# Substitutions in a minibinder against a prophage antirepressor

The target was a prophage antirepressor from Bacillota.

Target sequence: MIKQIFNEKEIRFIEKDGEYWAVASDVAKALGYSHTPHMARLLDVSEKDVHNVDTLRGKQKAVIISEVGIYEAIWNSRREEAEEFKQWVKQVIKEYAKQRVLKVMKRSEC

Starting binder: SSRAMKDALDNRQDVILNLAENGNEKAVEIYLKKYKESYAKFSKRAKSEKFRKKLKKDYNKFIKEAEKILKEMRKKKKKKKKKKKQ

The predicted pose of the binder on its target:
């Protein structure tokens, strides 16, 4: 699990099947959705999942959303910061691509 | 939606180009494979034939560019090894 800060709000990213997914509630907060389920209903079923997330109280199930899911939420947001958030997410994914490659290449060296 | 899927494909192209600029040949190969897989999924989900054709045109153009970039990276790596041996 990787934590990044956008405008003083923490966004948690989880690796799933070689890709990074974001905790839905974190994205909803960043984009000004009043209720995470409202944001989640906008997304295709393939862009959502349930995943264990580490918290101060231990592992808890949370809804996670894919990169496409994040962009869908951005397109439906009325926040002025939505475009800034999109560019920030792109940078986060780009940086993690470098780190992910090192991990995958070690597995592929067999 | 079509807009979100296009944003994702565009970002993945940008990630690949960035990895190439940094000289990460193996990274480019890995992410190009992932990009091809994503294209196949998103093309199936496209609800408009017009949008699907646009995705295919953009995909074919990028694949051609990416393969050219990989050839250039391998060529530069080969020349660099030659100079170090001298």
């Amino acid at each position: 699990m990787i934590k990044q800060i956008f405008n003083e709000k923490e966004i948690r990213f989880i690796e799933k099947d070689g890709e990074y997914w974001a905790v839905a509630s974190d994205v909803a907060k960043a984009l000004g959705y009043s209720h995470t389920p409202h944001m989640a209903r906008l997304l295709d079923v393939s862009e959502k999942d349930v995943h264990n997330v580490d918290t101060l109280r231990g592992k808890q199930k949370a809804v996670i959303i894919s990169e496409v899911g994040i962009y869908e939420a951005i397109w439906n947001s009325r926040r002025e910061e939505a475009e800034e958030f999109k560019q920030w997410v792109k940078q986060v994914i780009k940086e993690y691509a470098k780190q992910r490659v090192l991990k995958v290449m070690k597995r592929s060296e067999c | 939606s079509s807009r979100a899927m296009k944003d994702a494909l565009d970002n993945r192209q940008d990630v690949i180009l960035n990895l190439a600029e940094n000289g990460n040949e193996k990274a480019v190969e890995i992410y190009l494979k992932k990009y091809k897989e994503s294209y196949a999924k998103f093309s199936k989900r496209a609800k408009s034939e017009k949008f699907r054709k646009k995705l295919k045109k953009d995909y074919n153009k990028f694949i051609k560019e990416a393969e050219k970039i990989l050839k250039e990276m391998r060529k530069k790596k080969k020349k660099k090894k030659k100079k170090k041996k001298q």

All structures and outcomes here were computed rather than measured, so real binding may differ.

## 1. A8D/K26L/K34R

The candidate A8D/K26L/K34R was predicted to bind far worse than the starting design, the first baseline, and could not be placed reliably. In binder helix 1, A8 had rested against target Y71, where a carboxylate may be costly to bury. In helix 2, K26 had grazed target M105, and K34 had hydrogen-bonded to the backbone of target G18.

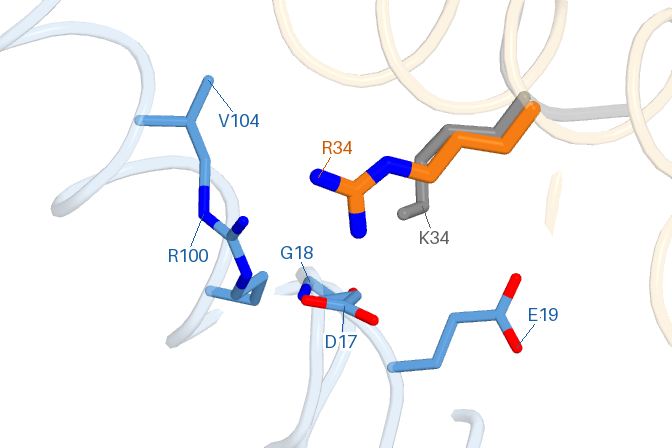
K34R laid onto the baseline pose, with the old side chain gray, the new one orange and target residues, including D17, G18 and E19, blue. Only one of the repeated predictions is pictured each time, with dashes for its possible hydrogen bonds; only those that persist from model to model count as bonds in the text.

## 2. R3E/A4Q/N18S

Predicted binding was weaker with R3E/A4Q/N18S, and the pose changed. Binder R3 had leaned on target W75, and A4 on target Y71 and E72; neither replacement held a lasting contact. Binder S18 met target K90, whereas N18 had met K94. Charge reversal and added bulk may have dislodged the start of helix 1.

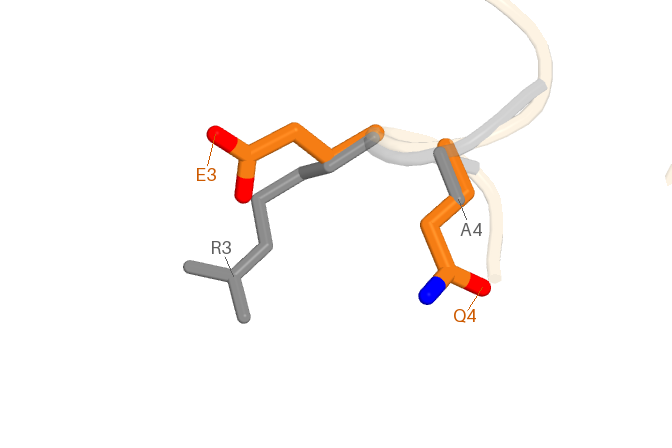
A4Q and R3E, with the old binder laid onto the new pose.

## 3. D7Y/R12H

D7Y/R12H was predicted to weaken binding. Binder Y7 still lay against target Y71, W75 and K86, but lacked aspartate's hydrogen bond to W75 and salt bridge to K86. Binder H12 offered a hydrogen bond to target E67 in place of arginine's salt bridges to E19 and E67. Charge pairing therefore seemed valuable.

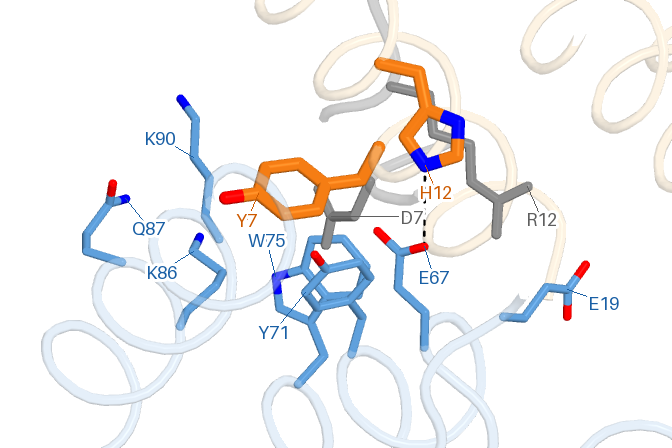
D7Y and R12H with target E19, E67, Y71, W75 and K86.

## 4. L19E/K34M

L19E/K34M was predicted to diminish binding. In helix 1, binder L19 had packed against target K98, which glutamate scarcely reached despite its complementary charge. Binder M34 could not donate lysine's hydrogen bond to target G18. New contacts elsewhere apparently did not compensate.

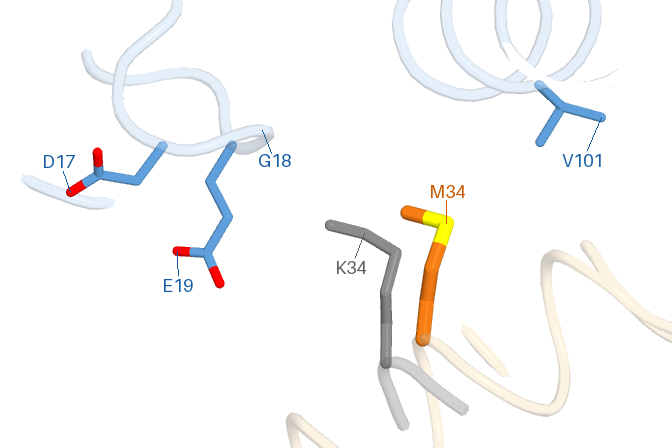
K34M with target D17, G18, E19 and V101.

## 5. A8P/Y31N

With A8P/Y31N, predicted binding was much weaker, and no dependable pose emerged. Proline may have distorted binder helix 1 opposite target Y71, while N31 removed the helix 2 ring that had covered target A97 and V101.

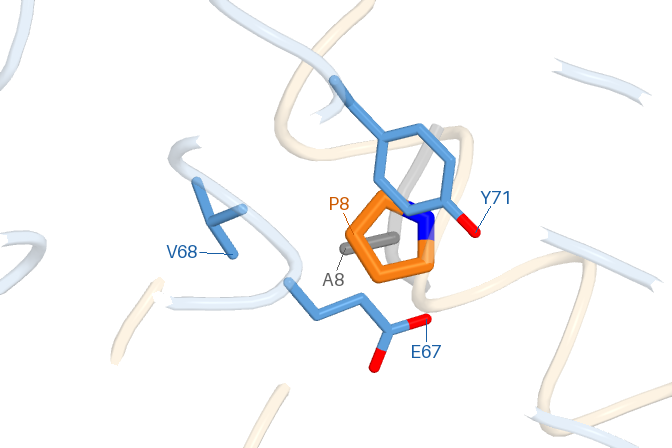
A8P with target E67, V68 and Y71.

## 6. S1H/L19K/A27H

S1H/L19K/A27H was predicted to bind far worse, leaving its placement uncertain. The binder's terminal S1 had hydrogen-bonded to target E72, while L19 and A27 had touched target K98 and V101, respectively. Repulsion between lysines or crowding by histidine could have contributed.

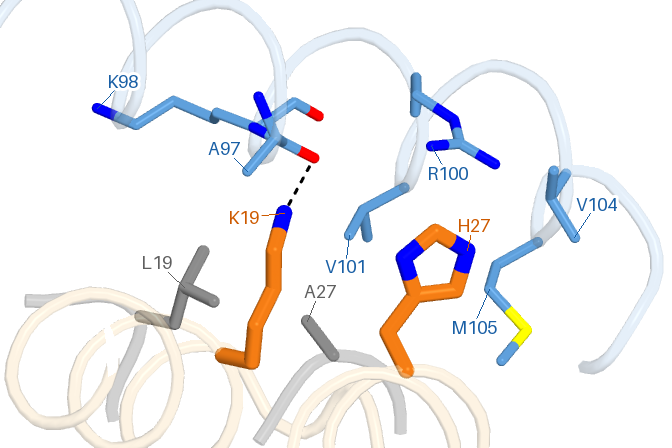
L19K and A27H with target K98, V101 and M105.

## 7. R3M/N22S

R3M/N22S was predicted to weaken binding greatly, and gave no trustworthy pose. Binder R3 had lain against target W75, and N22, late in helix 1, had only brushed target K98. These modest contacts did not explain so large an effect.

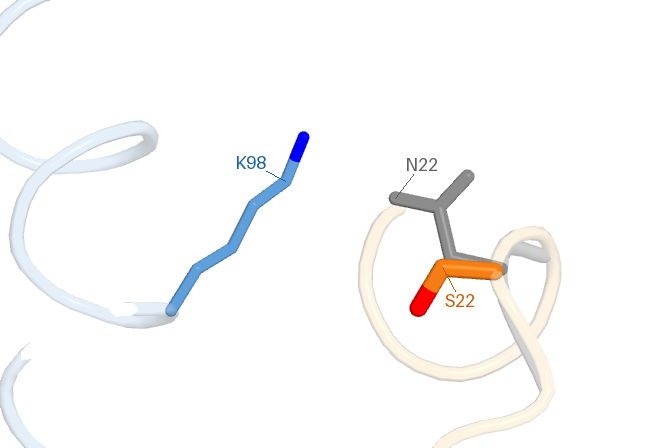
N22S laid onto the baseline pose near target K98.

## 8. D7G/L19F/K34I

Predicted binding was far weaker for D7G/L19F/K34I, whose position on the target was unresolved. Glycine removed the binder carboxylate that had engaged target W75 and K86, and may have loosened helix 1. Its effect could not be separated from enlarging binder L19 beside target K98 or replacing K34, the hydrogen-bond donor to target G18.

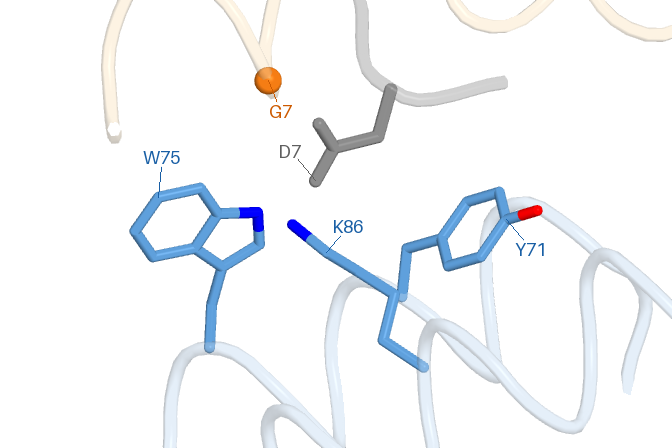
D7G laid onto the baseline pose near target Y71, W75 and K86.

## 9. N11L/L19F

N11L/L19F was predicted to boost binding greatly and became the baseline. Binder L11 gave up asparagine's hydrogen bonds to target E67 and Y71, but extended its packing from K90 to I93 and K94. Binder F19 kept target K98 and reached V101, while D7 gained a salt bridge to target K90. Lysine stems are hydrocarbon, so this target helix plausibly suited nonpolar partners, although neither substitution was tested alone.

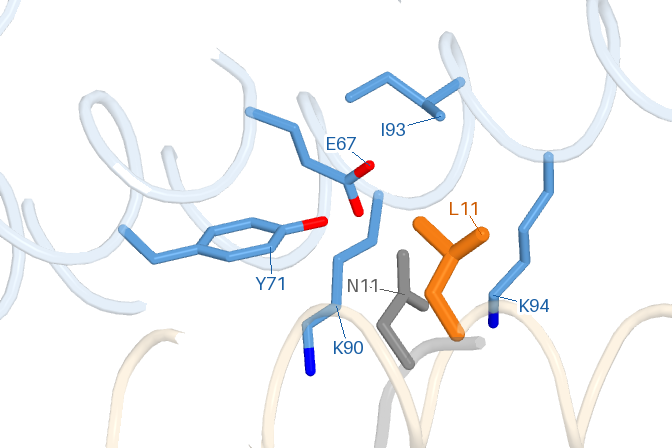
N11L with target E67, Y71, K90, I93 and K94.

## 10. L11N/N18E/F19L

L11N/N18E/F19L was predicted to bind much worse than the new baseline. Binder N11 only skimmed the target, and L19 lacked the contact with target V101. Binder E18 formed salt bridges to target K94 and K98, while D14 lost its bridge to K94. The new ion pairs apparently could not replace the nonpolar packing.

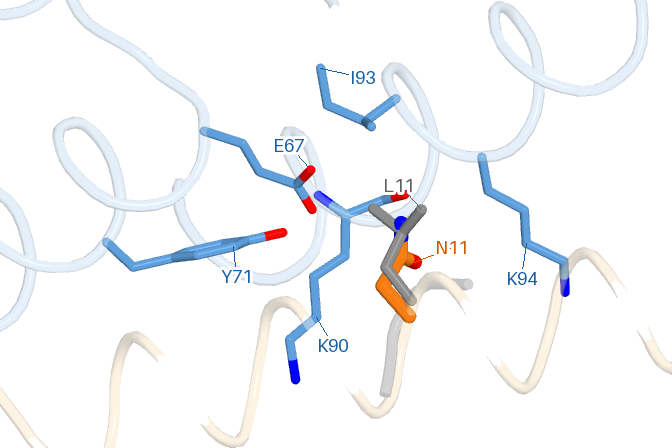
L11N with target E67, Y71, K90, I93 and K94.

## 11. R3M/F19H/R45K

R3M/F19H/R45K was predicted to diminish binding sharply. Binder M3 still touched target W75, and K45 in helix 2 exchanged target E47 for D44 and S46. The smaller, more polar H19 retained target V101 but lost K98, and binder I30 slipped off V101, suggesting a less well covered nonpolar patch.

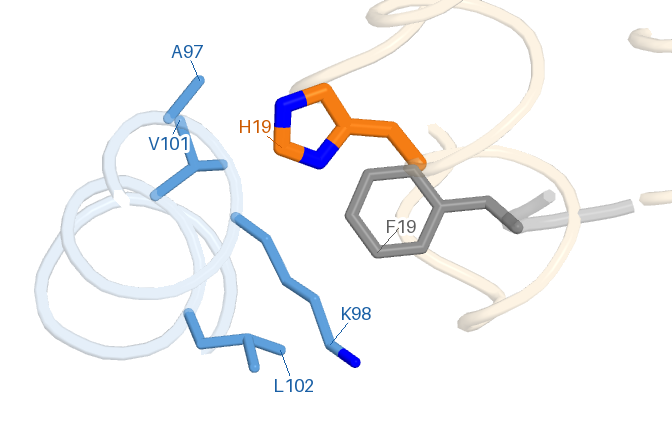
F19H with target A97, K98, V101 and L102.

## 12. R3T/A8F/K41I

The candidate R3T/A8F/K41I was predicted to bind far worse. Binder T3 kept target W75 and F8 added target V68, but I41 in helix 2 forfeited lysine's salt bridge to target E19. Binder D7 also lost its hydrogen bond to W75, perhaps because the neighboring phenylalanine shifted the helix.

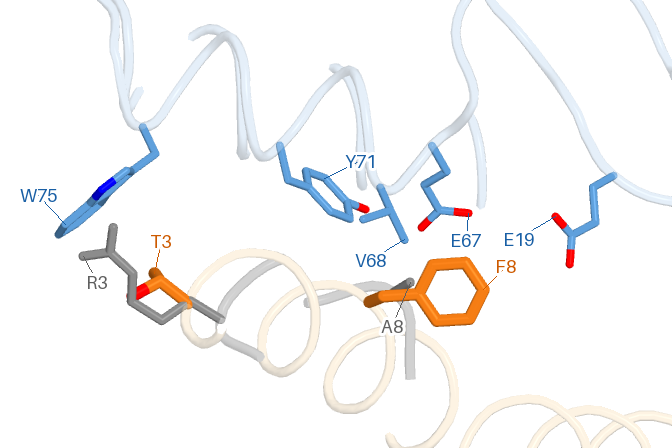
A8F and R3T with target E67, V68, Y71 and W75.

## 13. S1T/I30M

Predicted binding was weaker with S1T/I30M. Binder T1 preserved the hydrogen bonds to target E72. In helix 2, binder I30 had sat against target V101 and M105, whereas M30 only grazed V101 and V104. The branched isoleucine probably fitted better than flexible methionine.

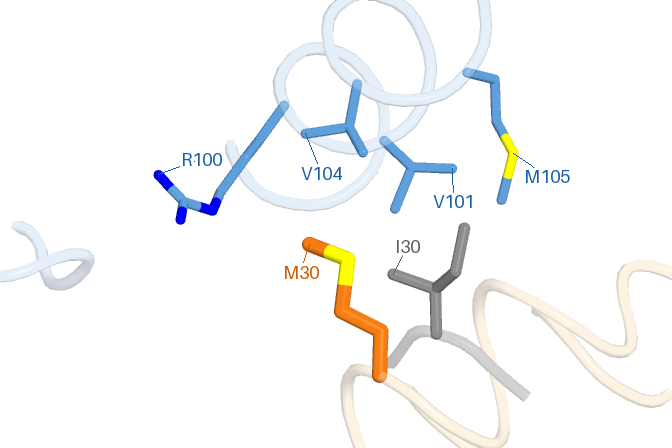
I30M with target R100, V101, V104 and M105.

## 14. L11V/R12G

L11V/R12G was predicted to weaken binding severely, and no reliable complex was found. Valine may have been too short to match binder L11's reach to target K90, I93 and K94, while glycine eliminated the charge that had paired with target E67. Both replacements also favor helices less.

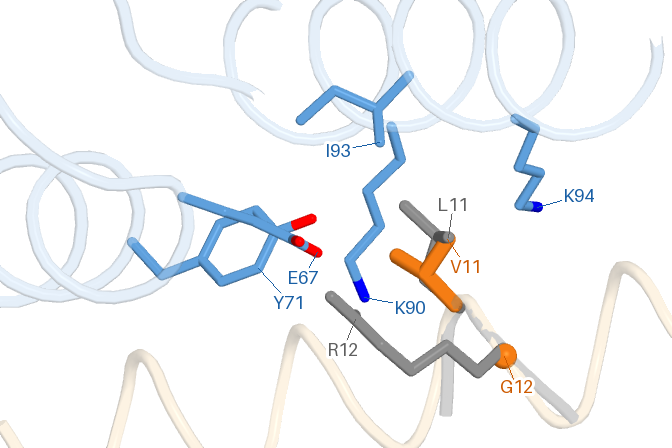
L11V and R12G laid onto the baseline pose near target E67, K90, I93 and K94.

## 15. R3Y/R12H/Y31V

For R3Y/R12H/Y31V, predicted binding was much weaker and the pose doubtful. Binder R3 had contacted target W75, R12 had paired with target E67, and Y31 had covered target A97 and V101. Largely neutral histidine again accompanied a setback at position 12, though its share was unknown.

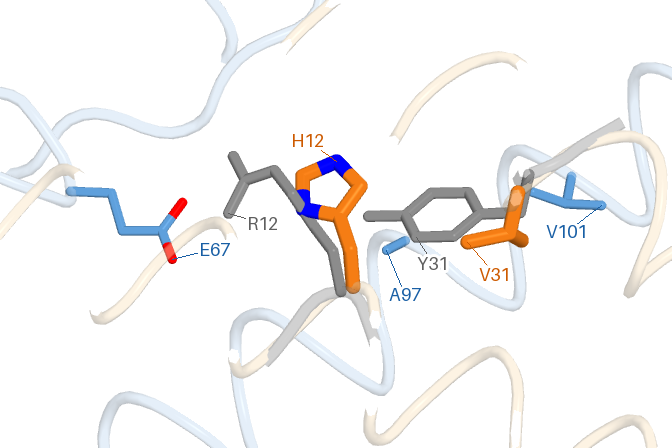
R12H and Y31V laid onto the baseline pose near target E67, A97 and V101.

## 16. D7S/L11Q/N18G

D7S/L11Q/N18G was predicted to bind far worse, with no convincing placement. The binder lost the charge that had paired with target K86 and K90, the leucine against target I93, and the side chain touching target K98. Any of these helix 1 changes could have mattered.

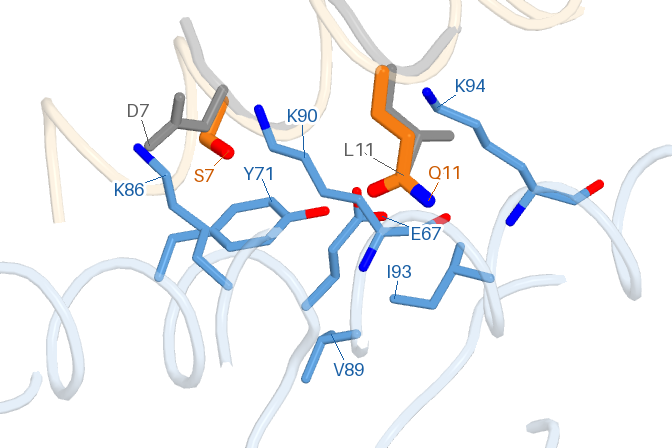
L11Q and D7S laid onto the baseline pose near target W75, K86, K90 and I93.

## 17. D7E/A8V

D7E/A8V was predicted to diminish binding. Binder E7 maintained the salt bridges to target K86 and K90 but not the hydrogen bond to W75. Binder V8 added target V68, while A4 lost target Y71. Even modest enlargement seemed to disturb the fit here.

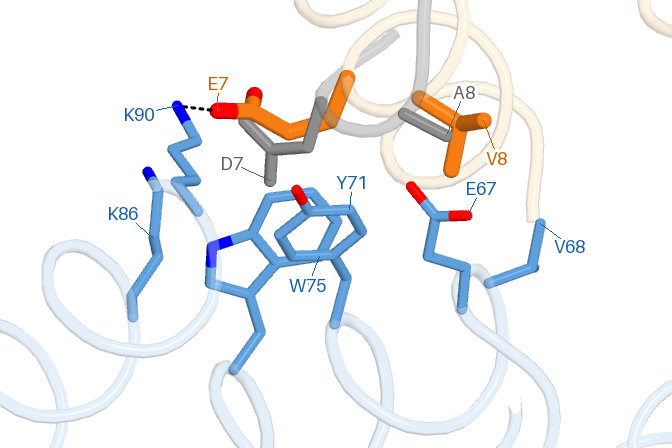
D7E and A8V with target V68, Y71, W75, K86 and K90.

## 18. A4S/A8N

Predicted binding was far weaker with A4S/A8N, which lacked a well-defined pose. Both binder alanines had nestled against target Y71. Larger, polar groups may have had to shed water there without finding hydrogen-bond partners.

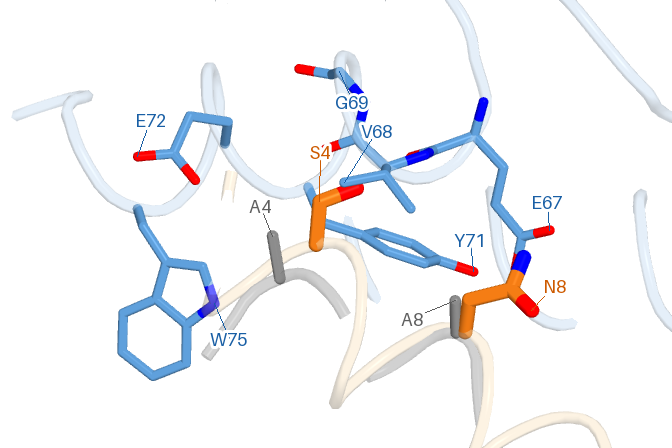
A8N and A4S laid onto the baseline pose near target E67, Y71 and E72.

## 19. N18D/Y31A/E72K

N18D/Y31A/E72K was predicted to strengthen binding and became the baseline. Binder D18 formed salt bridges to target K94 and K98, as D14 released K94. Binder A31 made little contact, but K34 now met target V101 and I30 reached target V104, perhaps using the vacated space. The binder's own position 72, in helix 3, had no persistent contact before or after. No single substitution could be credited, particularly as E18 had made similar bridges in candidate 10.

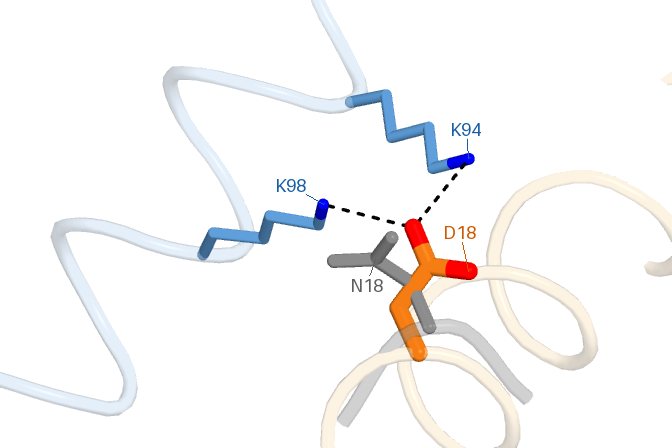
N18D with target K94 and K98.

## The resulting design and the target's preferences

Candidate 19 was the best overall. It carried N11L/N18D/L19F/Y31A/E72K and was predicted to bind far better than the start, with a confidently modelled interface.

Final binder: SSRAMKDALDLRQDVILDFAENGNEKAVEIALKKYKESYAKFSKRAKSEKFRKKLKKDYNKFIKEAEKILKKMRKKKKKKKKKKKQ

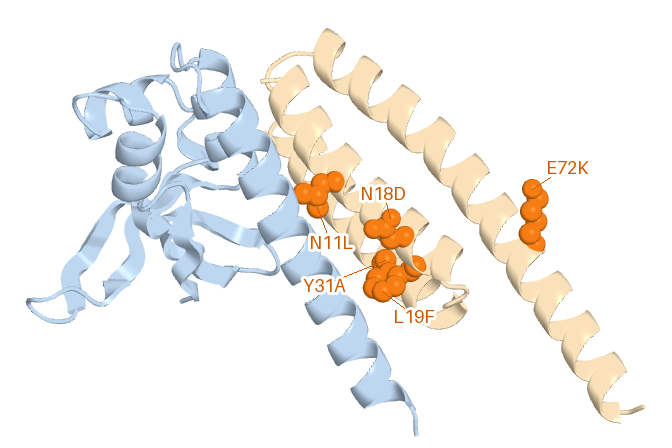
The final complex, with the target pale blue, the binder pale orange and side chains that differ from the start as orange spheres.

Because substitutions came in groups, preferences at individual positions are inferences. The predictions favored an interface carried mainly by binder helix 1, with small alanines at 4 and 8 against target Y71, leucine at 11 against target K90, I93 and K94, and phenylalanine at 19 against target K98, V101 and L102. Isoleucine at 30 extended this nonpolar surface over target V101, V104 and M105.

Around that packing, they favored complementary charges: aspartate at binder 7 for target K86 and K90, with a hydrogen bond to W75; arginine at 12 for target E67; and possibly aspartate at 18 for target K94 and K98. Every candidate replacing binder R3, K41 or R45 was predicted to bind worse, whereas the ring at 31 was dispensable in the final combination. The predictions argued against bulky or polar residues at 4 and 8, loss of charge at 7 and 12, polar residues at 11 and 19, and glycine or proline within helix 1.